User: A proline sits among the hydrophobic helix residues of this site on 1-acyl-sn-glycerol-3-phosphate acyltransferase from Anaerococcus. How does this 91-residue minibinder meet it?

Target: MLYRLLQFIATILIGPIFRLRVIGRENIPDDDGYILCANHKSNWDPVFLAIIFSSKIKFMGKKELFENKFLAVFLRSIGVFPIDREGRDLKSLKNSIKLLKDGKVLGIFPEGTRTHNINRKNVKDGVAYIAIKAKKDILPVEIVSTYKPFKKTYIYINEPIDVNKYLNMKSKEAMVKMSDEIFNGIYKKQLG

Starting binder: SEEEAERVLKEIIETLREMAKLINEVYEVVDDKDPDAEKFYKLVMKIVIKSIELIIAGAIGDMKRFEKTKKELLELLEEARKMKEKFKRKR

A model of the two together, with the target as the first chain:
């Protein structure tokens, strides 16, 4: 598969330049079928995550990127799949739930866009909805980087958020409380 | 031949893994405020570029260029080792 070759090349070329340091690898679940959530400040973020995780991560990409057939083939080969309107449409939600139930790792930036300020209001409820409907845990990851060459980039893999804590709550309450936990997990180091 | 291709691939992988390990070891002792740190960062870029040349030479089967490029890469890695020891003495 093309993915493993690209992952190796990226690790060797990009890792030394950005001085990637991973903390908390023991928190990565033994089995796939979870949602990887990370804060998002740069287009480098999905690349960093792809380098450090052994499992292929399925990332959401804007539907417009897939209009070019050549780019669409490339994006699909590296695990990116198309979504519409931030993935809130029924087709995107169903696809996300199916990926998780098929045992894939779904990568989501819950802020929905690159974000330069830390604010709970930036975290969207869509991730919590998907996790609860799929009954799958969330692995929060915090990326701390200046994105400058030869400066350290820290990637903190924090403890999984257990979806079972939320299955007996009313739906609106569950989404709010899980989203609070997501926010605290993707900014744990920077908030603390 | 398939045997030669396997040998070349193995050599590339081993060399690149050793390169990554060494660069990380230097990062553990380098001080960003040291004026020699910039020299090391430039050396990392040279090492990355030479690594790309090694992969390409191996992929196209140019064994003369592959062996020359491998020798040059190992020389750059030796420069990195010398810089590692220099940085360690400053600590």
């Amino acid at each position: 598969m093309l993915y493993r070759l690209l992952q190796f090349i990226a690790t060797i070329l990009i890792g030394p330049i950005f001085r990637l340091r991973v903390i908390g690898r023991e928190n990565i679940p033994d089995d796939d079928g979870y949602i990887l959530c990370a804060n998002h400040k740069s287009n480098w973020d999905p690349v960093f995550l792809a380098i450090i995780f052994s499992s292929k991560i399925k990332f959401m990409g804007k539907k417009e990127l897939f209009e070019n057939k050549f780019l669409a083939v490339f994006l699909r080969s590296i695990g990116v799949f198309p979504i519409d309107r931030e993935g809130r449409d029924l087709k995107s939600l169903k696809n996300s739930i199916k990926l998780l139930k098929d045992g894939k790792v779904l990568g989501i930036f819950p802020e929905g866009t690159r974000t330069h300020n830390i604010n709970r209001k930036n975290v969207k409820d869509g991730v919590a909805y998907i996790a609860i409907k799929a009954k799958k845990d969330i692995l929060p990851v915090e990326i701390v980087s200046t994105y400058k060459p030869f400066k350290k980039t820290y990637i903190y893999i924090n403890e999984p958020i257990d979806v079972n804590k939320y299955l007996n709550m009313k739906s609106k309450e569950a989404m709010v409380k899980m989203s609070d936990e997501i926010f605290n997990g993707i900014y744990k180091k920077q908030l603390g | 031949s398939e045997e030669e291709a396997e040998r070349v691939l193995k050599e590339i992988i081993e060399t690149l893994r050793e390169m990554a390990k060494l660069i990380n070891e230097v990062y553990e002792v380098v001080d960003d405020k040291d004026p020699d740190a910039e020299k090391f960062y430039k050396l990392v870029m040279k090492i990355v570029i030479k690594s790309i040349e090694l992969i390409i030479a191996g992929a196209i089967g140019d064994m003369k260029r592959f062996e020359k490029t491998k020798k040059e890469l190992l020389e750059l890695l030796e420069e990195a080792r010398k810089m590692k020891e220099k940085f360690k003495r400053k600590r």

Advisor: Two binder helices cover the target's Phe8, Ile12, Leu13, Pro16 and Ile17, along with Phe150 in a loop. Binder Tyr27 hydrogen-bonds to the proline's backbone, and binder Asp32 forms a salt bridge with target Arg19. All structures and binding effects here are computed, and none has been checked by experiment.

User: What does V48Q do in the binder's second helix?

Advisor: It is predicted to boost binding greatly. Valine only touches target Leu13, whereas glutamine also reaches Ile17 and hydrogen-bonds to the backbone of Ile12 and Leu13. Its amide probably satisfies exposed backbone groups in an otherwise greasy patch. Although binder Met45 loses contact with target Ile17, this becomes the best design so far.

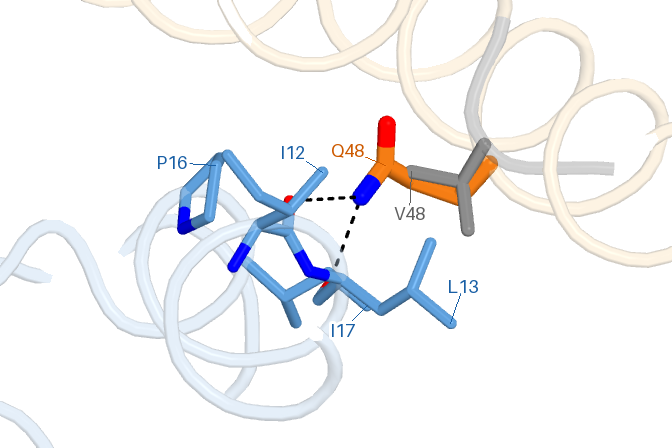
V48Q, with the old side chain gray, the new one orange, and target Ile12, Leu13, Pro16 and Ile17 blue. Dashes in these pictures mark polar contacts in a single prediction; some don't hold up in repeat predictions, and the text doesn't count them.

User: What about adding Y27F and Y41F?

Advisor: The pair is predicted to be neutral and is not kept. Removing the hydroxyls costs position 27 its hydrogen bond to target Pro16, and position 41 one it now makes to target Arg19. Both new rings touch target Phe150, a new partner for position 27 that may compensate.

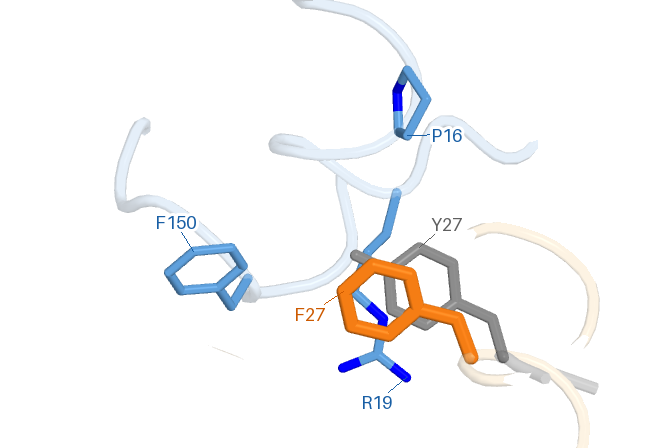
Y27F beside target Pro16, Arg19 and Phe150.

User: How does Q48D fare?

Advisor: The modelled interaction gets weaker, so Gln48 stays. Aspartate still touches target Leu13 but loses Ile17 and the backbone hydrogen bonds, and binder Tyr41 releases target Arg19. A short carboxylate cannot donate hydrogen bonds and is probably costly to bury here.

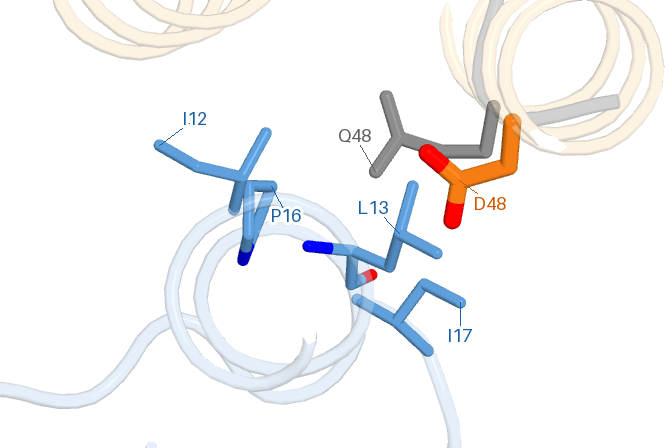
Q48D near target Ile12, Leu13, Pro16 and Ile17.

User: And R17V with Q48L?

Advisor: This variant comes out far behind in the prediction. In the best design so far, binder Arg17 lies against target Phe8, and Gln48 bonds to the target backbone, which leucine's side chain cannot do. The variant cannot be placed reliably on the target, so its own contacts offer no explanation.

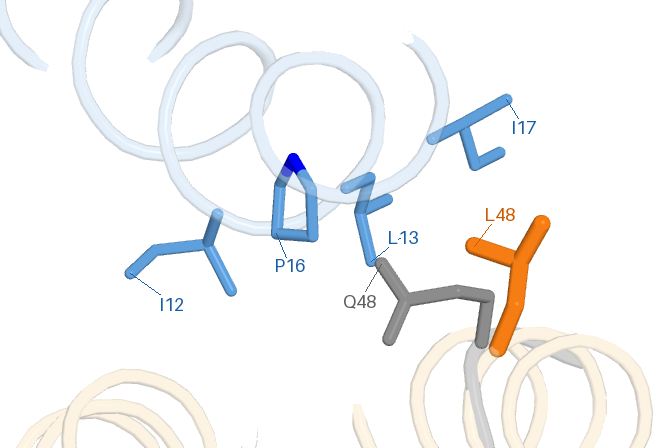
Q48L laid onto the earlier design's pose, with target Ile12, Leu13, Pro16 and Ile17.

User: What if Q48L comes with R17M?

Advisor: That is predicted to diminish binding sharply too. Binder Met17 keeps the contact with target Phe8, and Leu48 those with target Leu13 and Ile17, but the backbone hydrogen bonds disappear. The shared leucine is the likely cause in both variants, though neither isolates it.

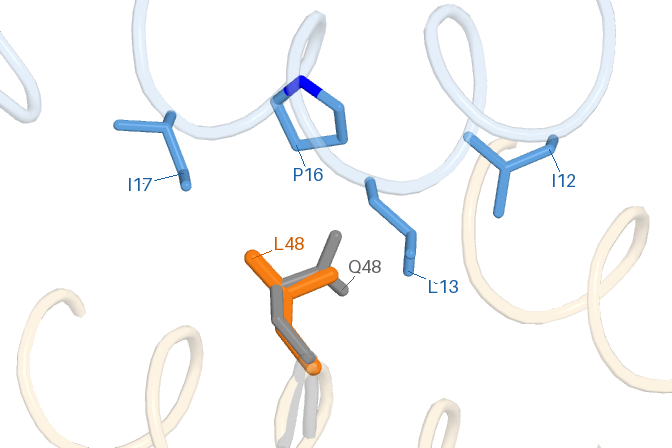
Q48L among target Ile12, Leu13, Pro16 and Ile17.

User: How about V8I with Q48V?

Advisor: Together they are predicted to be deleterious. Binder position 8 has no consistent target contact with either residue. Valine at 48 touches target Leu13 and Ile17 without bonding to the backbone, and binder Tyr41 loses its bond to target Arg19. This agrees with the earlier comparison of valine and glutamine.

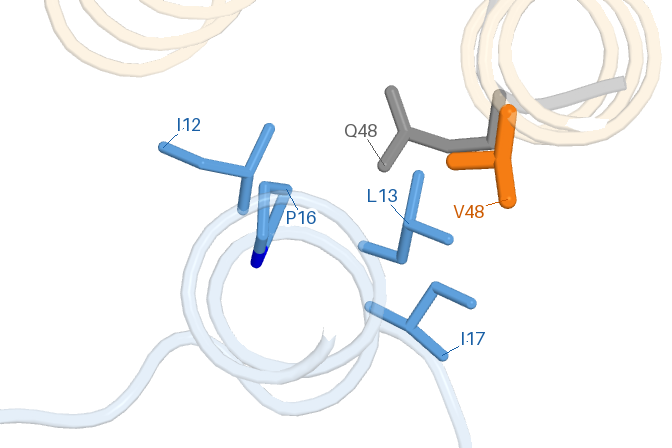
Q48V facing target Ile12, Leu13, Pro16 and Ile17.

User: What happens with Y27E and S51M?

Advisor: The modelled interaction gets much weaker. Binder Tyr27 rests on target Pro16 and Arg19, while Ser51 only grazes target Leu13. Losing the ring or crowding position 51 could be responsible, but the variant's placement is too uncertain to tell.

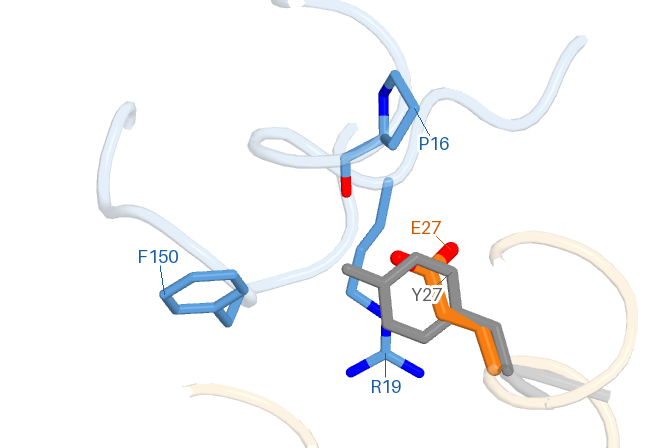
Y27E laid onto the earlier design's pose, with target Pro16, Arg19 and Phe150.

User: And A20Y with M45W?

Advisor: This pair comes out ahead in the prediction, and both replacements join Gln48 in the best design so far. In the first helix, Ala20 hardly reaches target Ile12, whereas tyrosine covers Thr11, Ile12 and Pro16. In the second, tryptophan keeps methionine's contact with target Phe150 and adds Ile17. Both rings plausibly bury more hydrophobic surface, though their contributions cannot be separated.

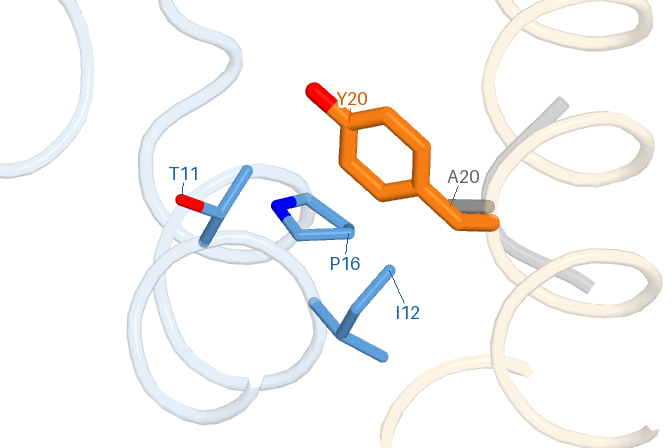
A20Y beside target Thr11, Ile12 and Pro16.

User: What do I13L and Y27W do?

Advisor: They leave predicted binding about the same and are not kept. Leucine meets target Phe8 as isoleucine does. Tryptophan retains the bond to target Pro16 and the contact with Arg19, but trades packing against the proline for Phe150. Elsewhere, binder Leu16 loses target Phe8 and binder Ile52 loses target Leu13, perhaps cancelling any gain.

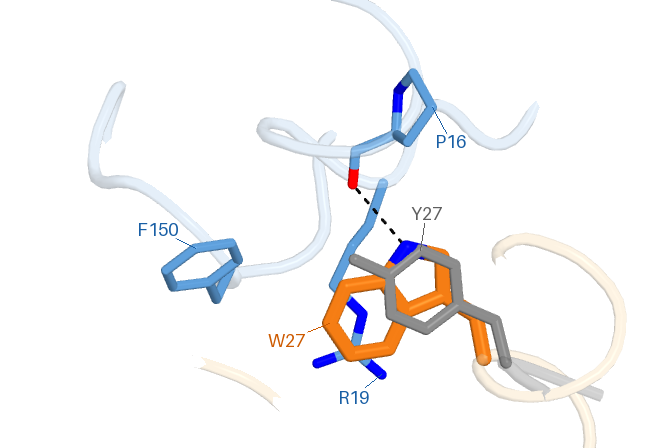
Y27W near target Pro16, Arg19 and Phe150.

User: How does V44Y compare?

Advisor: It is predicted to diminish binding. Valine touches only target Phe150, while tyrosine adds Pro16, Ile17 and a hydrogen bond to the Leu13 backbone. However, binder Gln48 loses its bond to target Ile12, and binder Ile23 and Ile52 lose target Pro16 and Leu13, respectively. The large ring seems to gain contacts at its neighbours' expense.

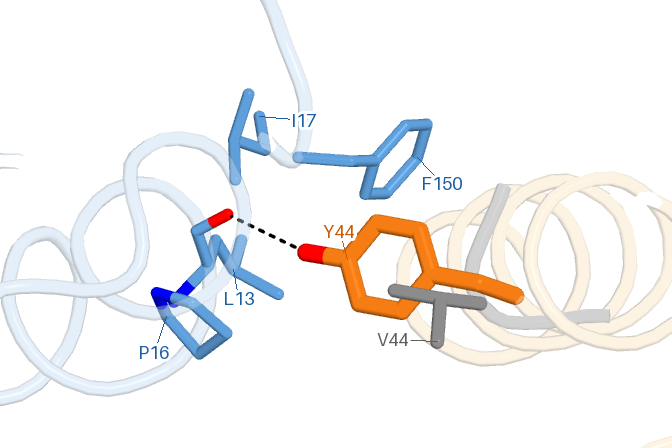
V44Y among target Leu13, Pro16, Ile17 and Phe150.

User: What about M19Q with V30M?

Advisor: The combination is predicted to be beneficial, and both replacements carry forward into the best design so far. Binder Gln19 touches target Ile12 just as methionine does. In the binder's loop, Val30 brushes target Arg19, while Met30 has no lasting target contact. These contacts do not explain the gain.

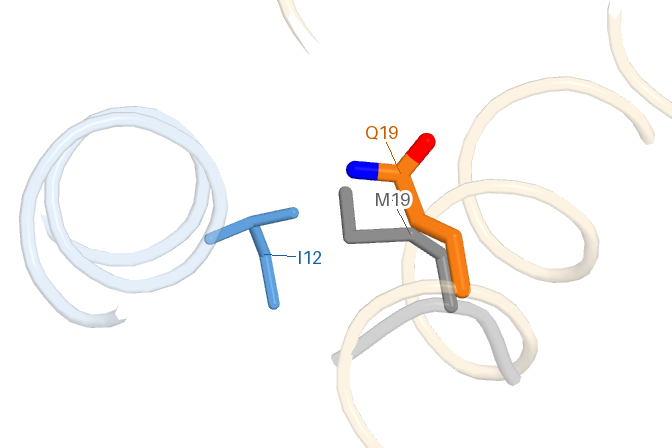
M19Q beside target Ile12.

User: And I13V with Q48M?

Advisor: The prediction puts this variant about level, so it is not adopted. Valine preserves the contact with target Phe8. Methionine gives up the backbone hydrogen bonds but touches target Leu13 and Pro16, while binder Gln19 loses target Ile12. A flexible, unbranched chain may make up through fit what it loses in bonding, so those bonds appear dispensable in this setting.

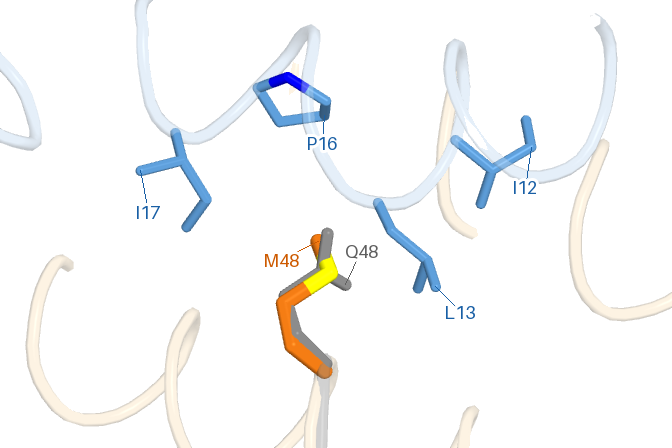
Q48M near target Ile12, Leu13, Pro16 and Ile17.

User: What does V44Y do now that Gln19 and Met30 are present?

Advisor: It again comes out behind in the prediction. Tyrosine keeps target Phe150, adds Pro16 and Ile17, and bonds to the backbone of Leu13 and Ile17. Once more, binder Gln48 loses its bond to target Ile12, and Ile52 leaves target Leu13. The repetition suggests there is too little room for this ring.

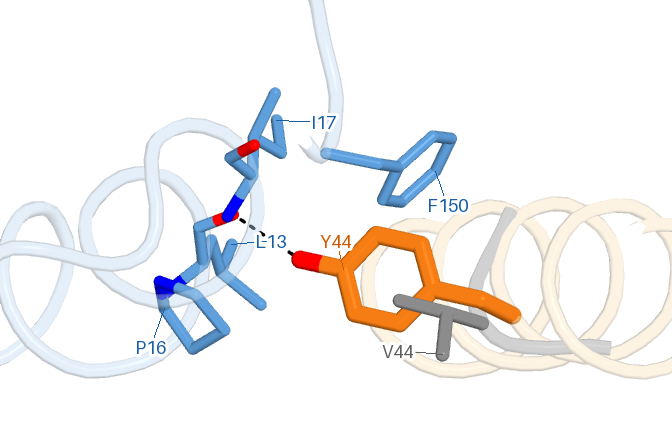
V44Y beside target Leu13, Pro16, Ile17 and Phe150.

User: How do Q19I and Y27Q fare?

Advisor: The modelled interaction gets weaker. Isoleucine at 19 does not maintain the contact with target Ile12. Glutamine at 27 still bonds to the backbone of target Pro16 and touches Arg19, but no longer lies against the proline. Either loss of packing could matter, and keeping the hydrogen bond is not enough to offset them.

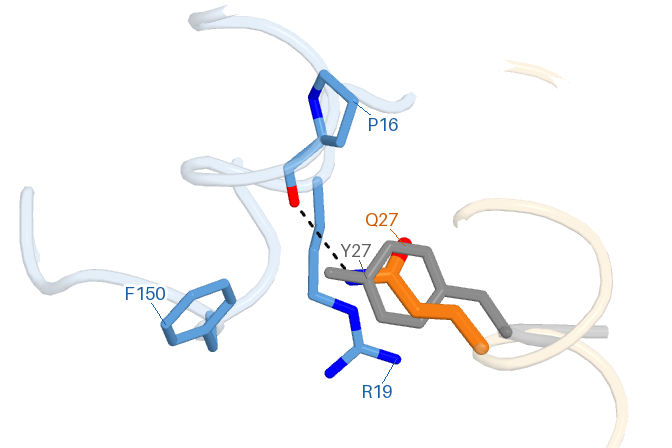
Y27Q with target Pro16, Arg19 and Phe150.

User: What about T15I and V29I?

Advisor: They are predicted to be neutral, and neither is kept. Both positions lie in the binder's first helix and make no regular contact with the target before or after, so the added hydrophobic bulk presumably has nothing there to cover.

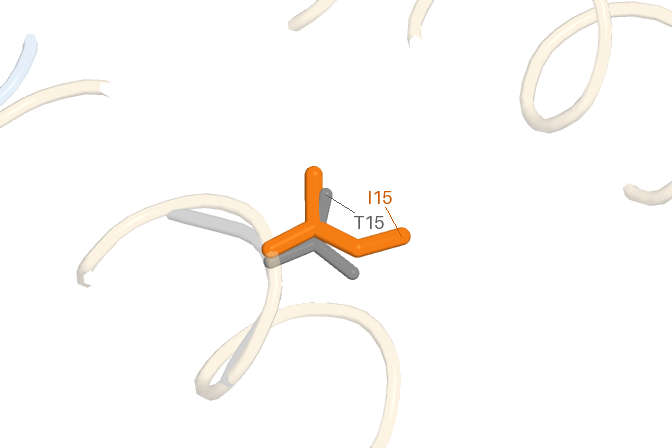
T15I, with no target residue close enough to be drawn.

User: And L16F with Y41W?

Advisor: Predicted binding is essentially unchanged, so the best design so far stands. Phenylalanine adds target Ile9 to leucine's contacts with Phe8 and Ile12, and tryptophan meets target Phe150 as tyrosine does. Meanwhile, binder Gln19 and Gln48 lose their packing against target Ile12 and Leu13, respectively. The larger residues may simply redistribute contact.

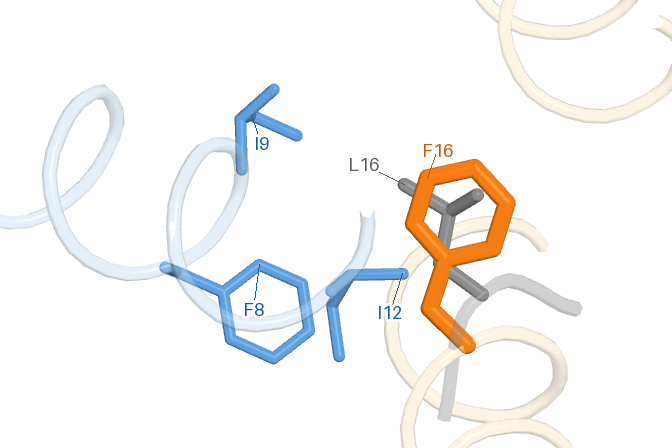
L16F beside target Phe8, Ile9 and Ile12.

User: What happens when Y27W accompanies W45F?

Advisor: That variant is predicted to be deleterious. Tryptophan at 27 again keeps the backbone bond and shifts its packing from target Pro16 to Phe150. Binder Trp45 spans target Ile17, Pro149 and Phe150, but phenylalanine reaches only Phe150, and binder Ile13 also loses target Phe8. Since Y27W appears in an earlier neutral pair, the smaller ring at 45 is the likelier cause, though it is not tested alone.

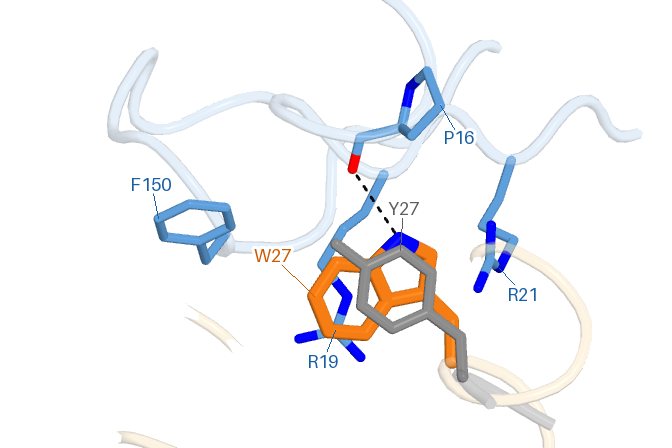
Y27W near target Pro16, Arg19, Arg21 and Phe150.

User: How about Y27D with Q48F?

Advisor: These replacements are predicted to diminish binding. Aspartate forms salt bridges with target Arg19 and Arg21 but abandons Pro16. Phenylalanine touches target Leu13 and Ile17 without glutamine's backbone bonds, and binder Gln19 and Ile52 lose their target contacts. Salt bridges exposed to water often contribute little, which may be why they do not cover these losses.

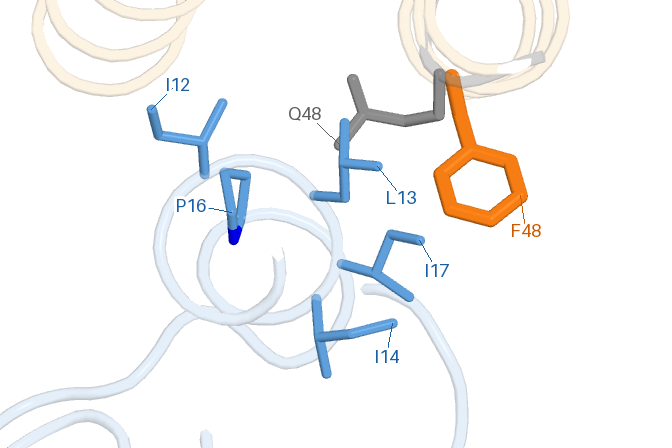
Q48F among target Ile12, Leu13, Ile14, Pro16 and Ile17.

User: Which design is best overall?

Advisor: The one carrying M19Q, A20Y, V30M, M45W and V48Q. It comes out far ahead of the start in the prediction, and its interface is modelled with confidence.

Its sequence is: SEEEAERVLKEIIETLREQYKLINEVYEVMDDKDPDAEKFYKLVWKIQIKSIELIIAGAIGDMKRFEKTKKELLELLEEARKMKEKFKRKR

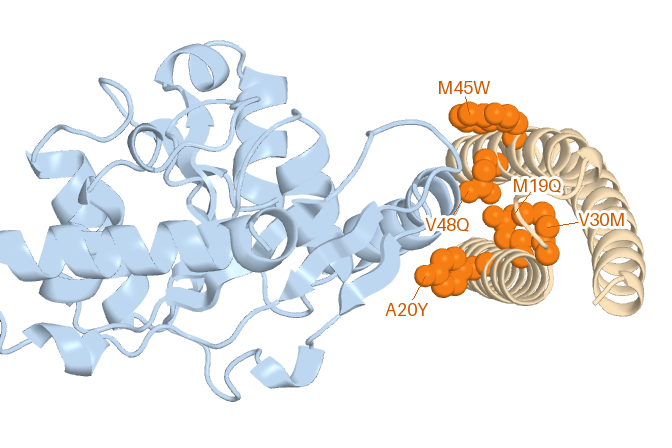
The whole final complex, with the target pale blue, the binder pale orange and the side chains that differ from the start as orange spheres.

User: What does this target want from a binder?

Advisor: The predictions favor broad hydrophobic coverage combined with hydrogen bonds to the target's exposed backbone. The clearest preference is glutamine at binder position 48, bonding to target Ile12 and Leu13. Methionine is tolerated there in one pairing, while variants with valine, leucine, aspartate or phenylalanine fall behind.

Binder Tyr20 and Trp45 are favored as a pair, the first covering target Thr11, Ile12 and Pro16, the second Ile17, Pro149 and Phe150. Binder position 27 appears to suit an aromatic ring beside target Arg19, which also pairs with binder Asp32. Aliphatic residues at binder positions 13, 16, 52 and 55 complete the cover over target Phe8, Ile9, Ile12 and Leu13. Binder Gln19 and Met30 are favored together, for unclear reasons.

The predictions argue against tyrosine in place of the compact Val44 and, less directly, against shrinking Trp45 or exchanging the ring at 27 for an acid or amide. Extra contacts bring no expected gain in these variants when neighbouring residues lose several of their own.